User: How can a nanobody hold a largely helical surface where charged side chains surround small nonpolar patches? The target is a SnoaL-like domain-containing protein.

Target: MQALEKTLAQRTAFADTWIGAWNSRDLDRVLALYAEDSEMVSDKIIKLGFDPNGRLRGKDNLRAYWGRALPLRPKLHFTLINAFVSPDSLVVFYRDELGHEICEYLRLNADGKIVQGSANHLHG

Starting nanobody: AVQLQASGGGFVQPGGSLRLSCAASGFTFSDYTMGWFRQAPGKEREFVSAISVSGTITYYADSVKGRFTISRDNSKNTVYLQMNSLRAEDTATYYCAALLPGVLFLDDPEKYDYWGQGTQVTVSS

The predicted pose of the binder on its target:
Amino acid sequence: MQALEKTLAQRTAFADTWIGAWNSRDLDRVLALYAEDSEMVSDKIIKLGFDPNGRLRGKDNLRAYWGRALPLRPKLHFTLINAFVSPDSLVVFYRDELGHEICEYLRLNADGKIVQGSANHLHG
Amino acid sequence: AVQLQASGGGFVQPGGSLRLSCAASGFTFSDYTMGWFRQAPGKEREFVSAISVSGTITYYADSVKGRFTISRDNSKNTVYLQMNSLRAEDTATYYCAALLPGVLFLDDPEKYDYWGQGTQVTVSS
């Protein structure tokens, strides 16, 4: 159906943009994709000591978290494998510079900004 | 200063082909999803095609699907539109445009930040 084709193209192009933003290592480009009250869930939030439940909310907290995380990965490079879509979300399936495969769940608001994200690792 | 310079328009007979180019400067081209739009006299500007930042995702208006091909070369800061099997209704000024970073909506002209001045395509016998 044409509506599904448009949705798939838009969500897959968004996934391409999301990968490109991370590969630029420009935190402002990454944060521009997120809503002001967005929430992120990741085991890395626990490991870096930002929250014991691995959950952060708000752009200021995400900026602090990713601002600390990015320098620890000077060779960061993501390769998009595929994208999966639902009515209000997508999953970005990608491989990182160490060969790890990740599924990044991203729920979008009506303006197309990420309001909820989670990083889901294949082998924890 | 941001510039999008579209070129390659001209006169062509029905069934003919043209290749449009749009050279970008003044911004990081590879960060932007790029689009082509067109506007005929007395009509509203309409979406033609868009291409993702890496060039791997393309989307086309139904009226041009199968006849037009969008591509990009990030090393040359250029987006292209190959137009085959041209028809009289393809006559328009063609504009290239850069989508606001992080915007989901590919076919909404109000979401495009930078615009070229356009190049005229005229399909006539």

Model: It has to cover those patches while giving polar groups partners to replace the water they lose. All structures and binding outcomes here come from computation, not measurement. Numbering is sequential along each chain, without an antibody scheme.

User: In the binder's CDR3 loop, F105 rests against target D111. Could F105N cost it some grip?

Model: Yes, the predicted grip loosens greatly, and no reliable bound arrangement emerges. A small amide may be a poor substitute for the ring's broad surface. The start remains the working design.

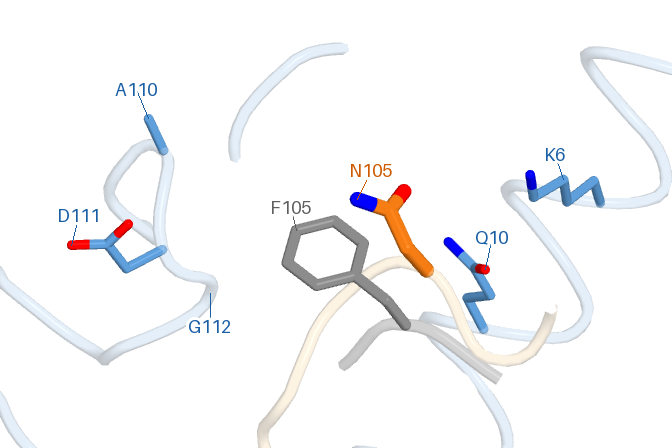
F105N is overlaid on the earlier pose near target A110 and D111, with the old side chain gray, the new orange and target residues blue. The close-ups each come from a single predicted structure, whose polar contacts are dashed; the text counts only contacts that most of the models share.

User: Binder D107 forms a salt bridge with target K6. Would D107W, with F105Q beside target D111, be a step backward?

Model: Yes, predicted binding worsens sharply, leaving the placement uncertain. Losing the ring, the charge pair or both could be responsible.

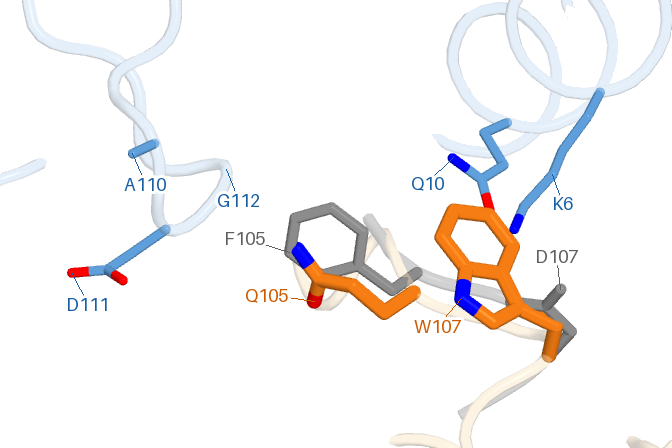
D107W and F105Q are overlaid on the earlier pose near target K6 and D111.

User: In CDR1, D31 lies against target R29 in a salt bridge. What is your best estimate for D31Y: stronger, weaker or preserved binding?

Model: Stronger, by this estimate, so D31Y enters the working design. The tyrosine contacts target S24 and R29. The salt bridge appears dispensable, perhaps because exposed charges are already well solvated by water.

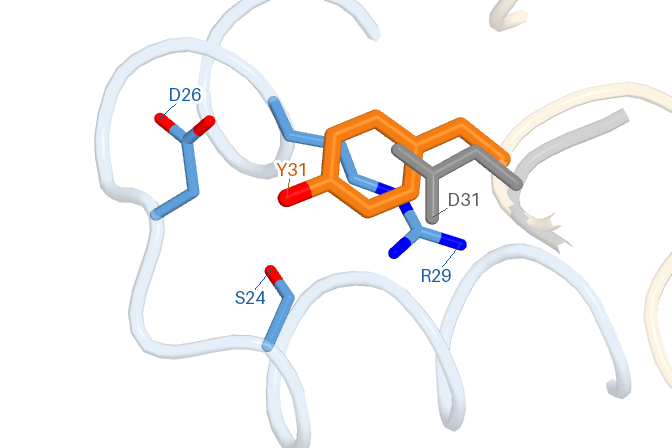
D31Y is shown with target S24, D26 and R29.

User: I57 in CDR2 covers target A9, T12 and A13, while binder F105 now only grazes target Q10, A110 and D111. Could I57V with F105Y loosen the grip?

Model: No, the modelled grip tightens, and both are kept. Valine covers the same residues, and tyrosine hydrogen-bonds to the backbone of target A110. That bond may help, but neither mutation is tested alone.

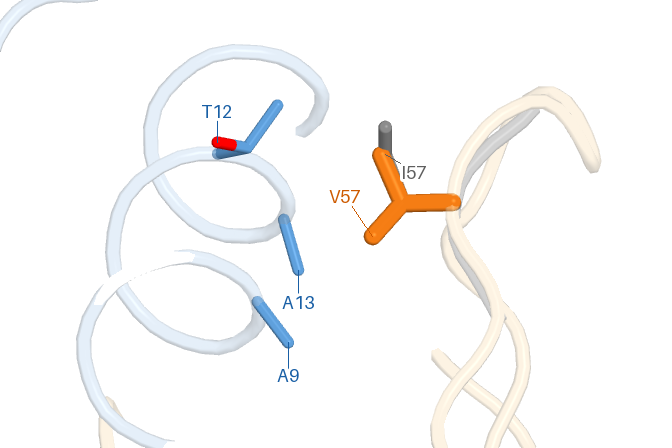
I57V is shown with target A9, T12 and A13.

User: Binder Y31 contacts target S24 and R29, and Y59 in CDR2 lies along target E5, K6 and A9. Would Y31Q with Y59D be a setback?

Model: Yes, a large predicted one, with no dependable pose. Two rings disappear, and aspartate may repel target E5, though these effects cannot be separated.

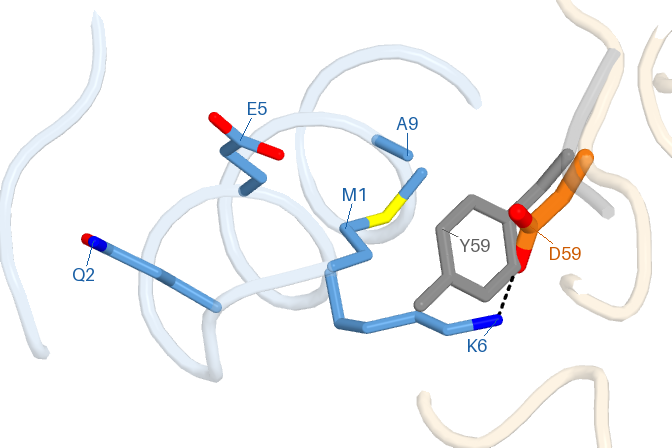
Y59D is shown with target Q2, E5, K6 and A9.

User: Does Y31S alone, beside target S24 and R29, strengthen, weaken or preserve binding?

Model: It weakens it, by this prediction. Serine hydrogen-bonds to target R29, which may not repay the cost of taking both groups from water.

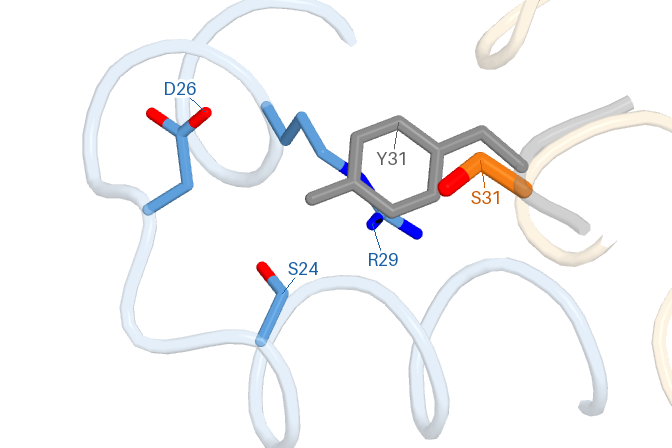
Y31S is shown with target S24, D26 and R29.

User: G55 in CDR2 skims target D16. Could G55H, with Y31D replacing the ring at target S24 and R29, cost some grip?

Model: Yes, the computed grip is far looser, with no settled pose. Y31D undoes an earlier gain, and histidine may also strain a loop that suits glycine.

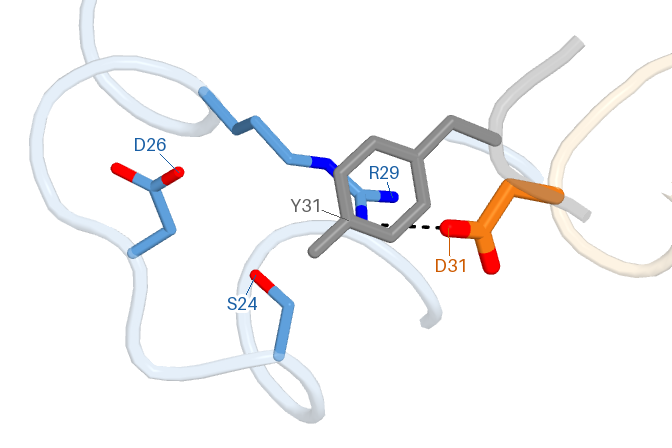
Y31D is shown with target S24, D26 and R29.

User: In CDR3, L100 and V103 lack lasting target contacts, and P101 brushes target L33 and K113. Would L100D, P101L and V103A together be a step backward?

Model: No, a predicted step forward, and all three join the working design. Binder L101 grazes target K113, binder A103 grazes target F14, and binder D100 has no steady partner. These faint contacts do not explain the gain.

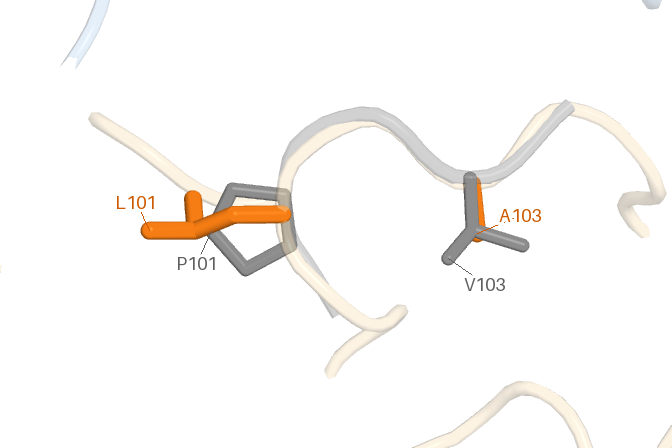
P101L and V103A are shown with no target residue close enough to draw.

User: Binder Y59 now hydrogen-bonds to target Q2 besides covering E5, K6 and A9, and binder D107 pairs with target K6. What is your estimate for Y59M with D107Q?

Model: Weaker binding is expected. Methionine contacts target K6 and Q10, and glutamine touches K6 without a salt bridge. The bond to target Q2 goes, and binder L106 loses contact with target A9 and A13, suggesting that the disturbance spreads.

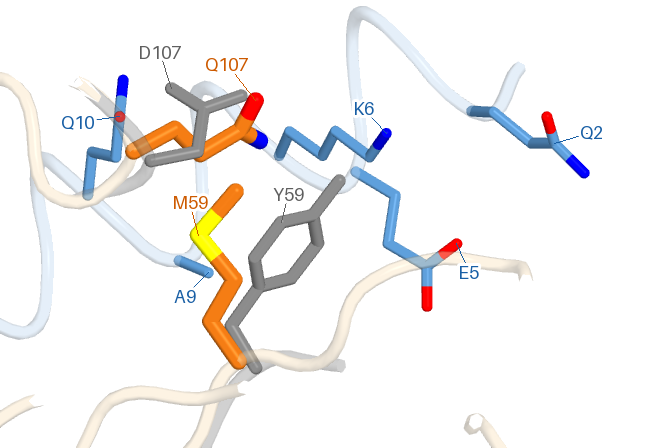
Y59M and D107Q are shown with target Q2, E5, K6, A9 and Q10.

User: G102 in CDR3 lightly touches target F14, L33, G112 and K113. Could G102F weaken the hold?

Model: Yes, the predicted hold weakens greatly. Phenylalanine manages only a glancing contact with target G112. The loop probably needs glycine's small size or backbone freedom.

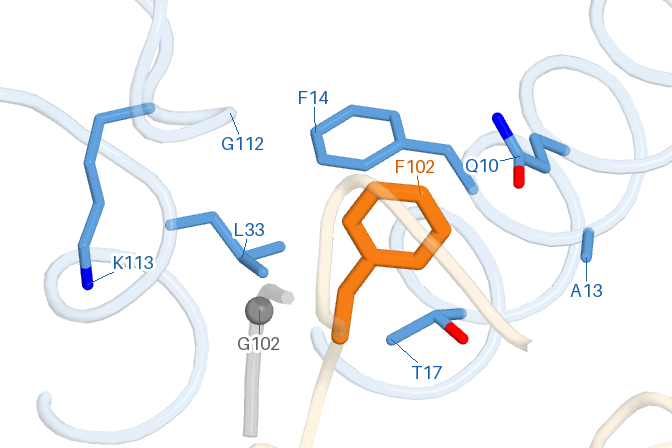
G102F is shown with target F14, L33, G112 and K113.

User: Would Y31A, removing the ring that meets target S24 and R29, set the binder back?

Model: No, the prediction is more like standing still, and the working design keeps Y31. Alanine still contacts target R29, so neither the ring nor its reach to target S24 seems essential.

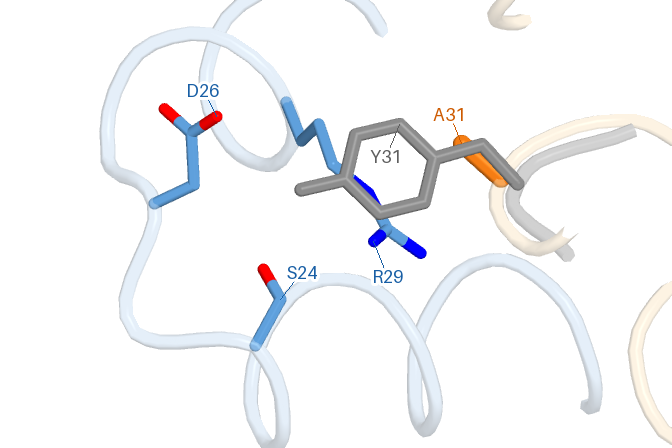
Y31A is shown with target S24, D26 and R29.

User: S54 in CDR2 hydrogen-bonds to target D16 through both backbone and side chain. Do you expect S54E to strengthen, weaken or preserve binding?

Model: Weaken it greatly, by this estimate. Glutamate keeps the backbone bond but lies against target D16, probably setting like charges together. Binder T56 and L104 gain hydrogen bonds to target D16 and Q10 respectively, while binder V57 and L104 lose packing against target A13 and Q10.

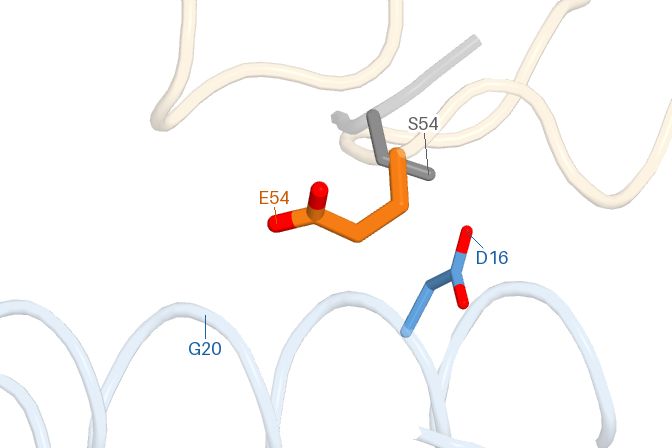
S54E is shown with target D16 and G20.

User: Could Y31I, at the contact with target S24 and R29, cost some grip?

Model: Yes, the modelled grip loosens sharply. Isoleucine touches target R29 just as alanine does, so the contacts do not explain the difference. Its branching near the backbone may fit poorly.

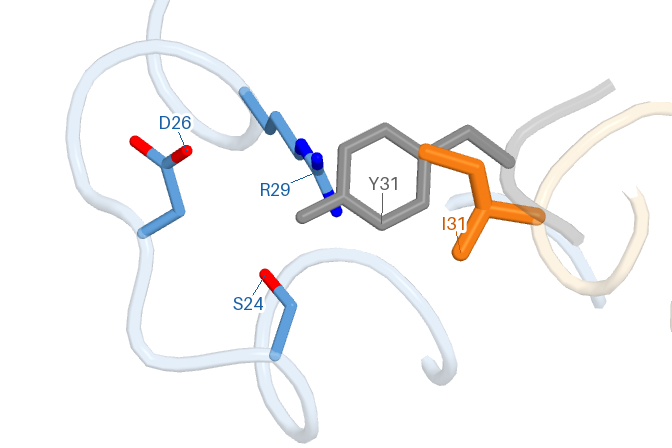
Y31I is shown with target S24, D26 and R29.

User: Would Y59K, replacing the tyrosine along target Q2, E5, K6 and A9, be a step backward?

Model: Yes, computed binding is much worse, with no trustworthy placement. Lysine could in principle pair with target E5, but it lacks the flat ring and may repel target K6.

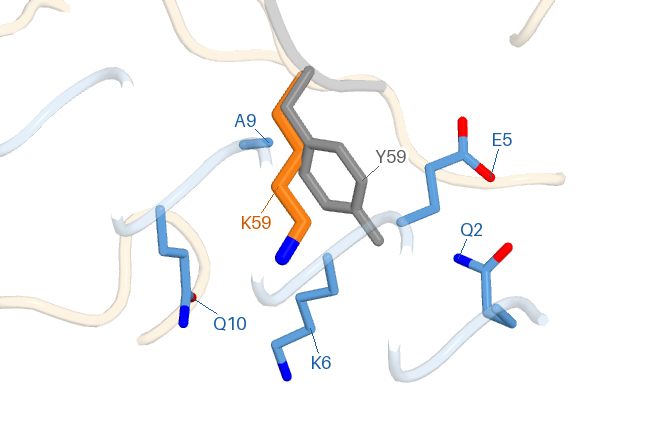
Y59K is overlaid on the earlier pose near target Q2, E5, K6 and A9.

User: V53 in CDR2 touches target D16 and T17, and its backbone bonds to D16. How do you estimate V53A fares with D107Y, which replaces the partner of target K6?

Model: Predicted binding weakens greatly, and the pose is unresolved. Reduced packing and the missing salt bridge are both plausible causes.

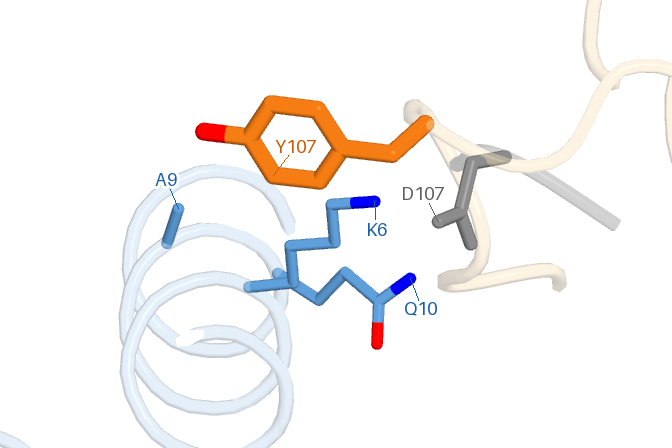
D107Y is shown with target K6, A9 and Q10.

User: Binder L101 grazes target K113, and binder D107 still pairs with target K6. Could L101F with D107W loosen the grip?

Model: Yes, the expected grip is far looser, with no convincing complex. Every design that replaces D107 fares worse, which suggests its charge matters, but each also carries a second mutation.

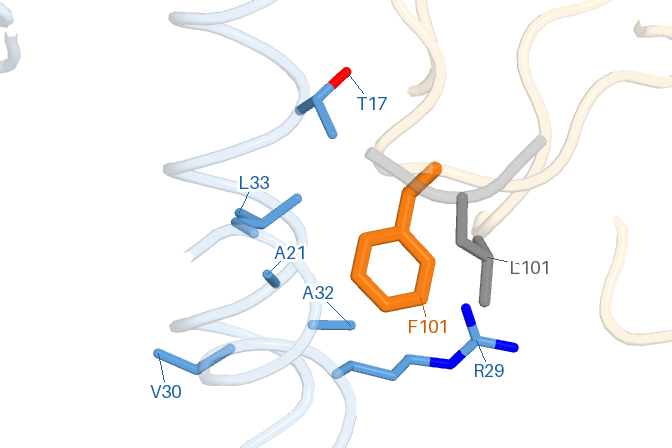
L101F is shown with target T17, A21, R29 and L33.

User: Which design is best overall, and what does this target want?

Model: The working design carrying D31Y, I57V, L100D, P101L, V103A and F105Y is best. It is predicted to bind far better than the start, with a confidently modelled interface.

Final nanobody: AVQLQASGGGFVQPGGSLRLSCAASGFTFSYYTMGWFRQAPGKEREFVSAISVSGTVTYYADSVKGRFTISRDNSKNTVYLQMNSLRAEDTATYYCAALDLGALYLDDPEKYDYWGQGTQVTVSS

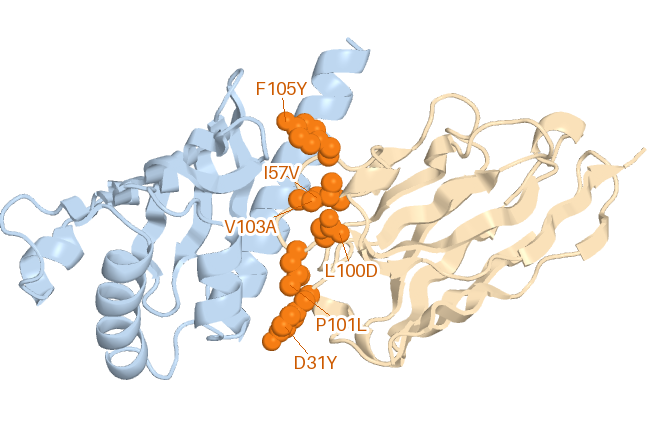
The final complex shows the target in pale blue and the binder in pale orange, with side chains that differ from the start as orange spheres.

The predictions favor a CDR2 that surrounds target D16 with hydrogen bonds from S52, S54 and the backbone at 53 and 54. A compact nonpolar V57 covers target A9, T12 and A13, and an aromatic Y59 spans target Q2, E5, K6 and A9. Binder K65, in the framework, and D107 supply opposite charges for target E5 and K6.

In CDR3, the favored design keeps two leucines, neither tested by mutation: L104 against target Q10, R11, F14, L108 and G112, and L106 against target A9, Q10 and A13. Between them, tyrosine at 105 reaches the backbone of target A110. In CDR1, either tyrosine or alanine at 31 suits target R29.

The predictions argue against glutamate at binder position 54, lysine at 59, phenylalanine at 102, asparagine at 105, and serine or isoleucine at 31. Less certainly, they also argue against giving up the acid at 107.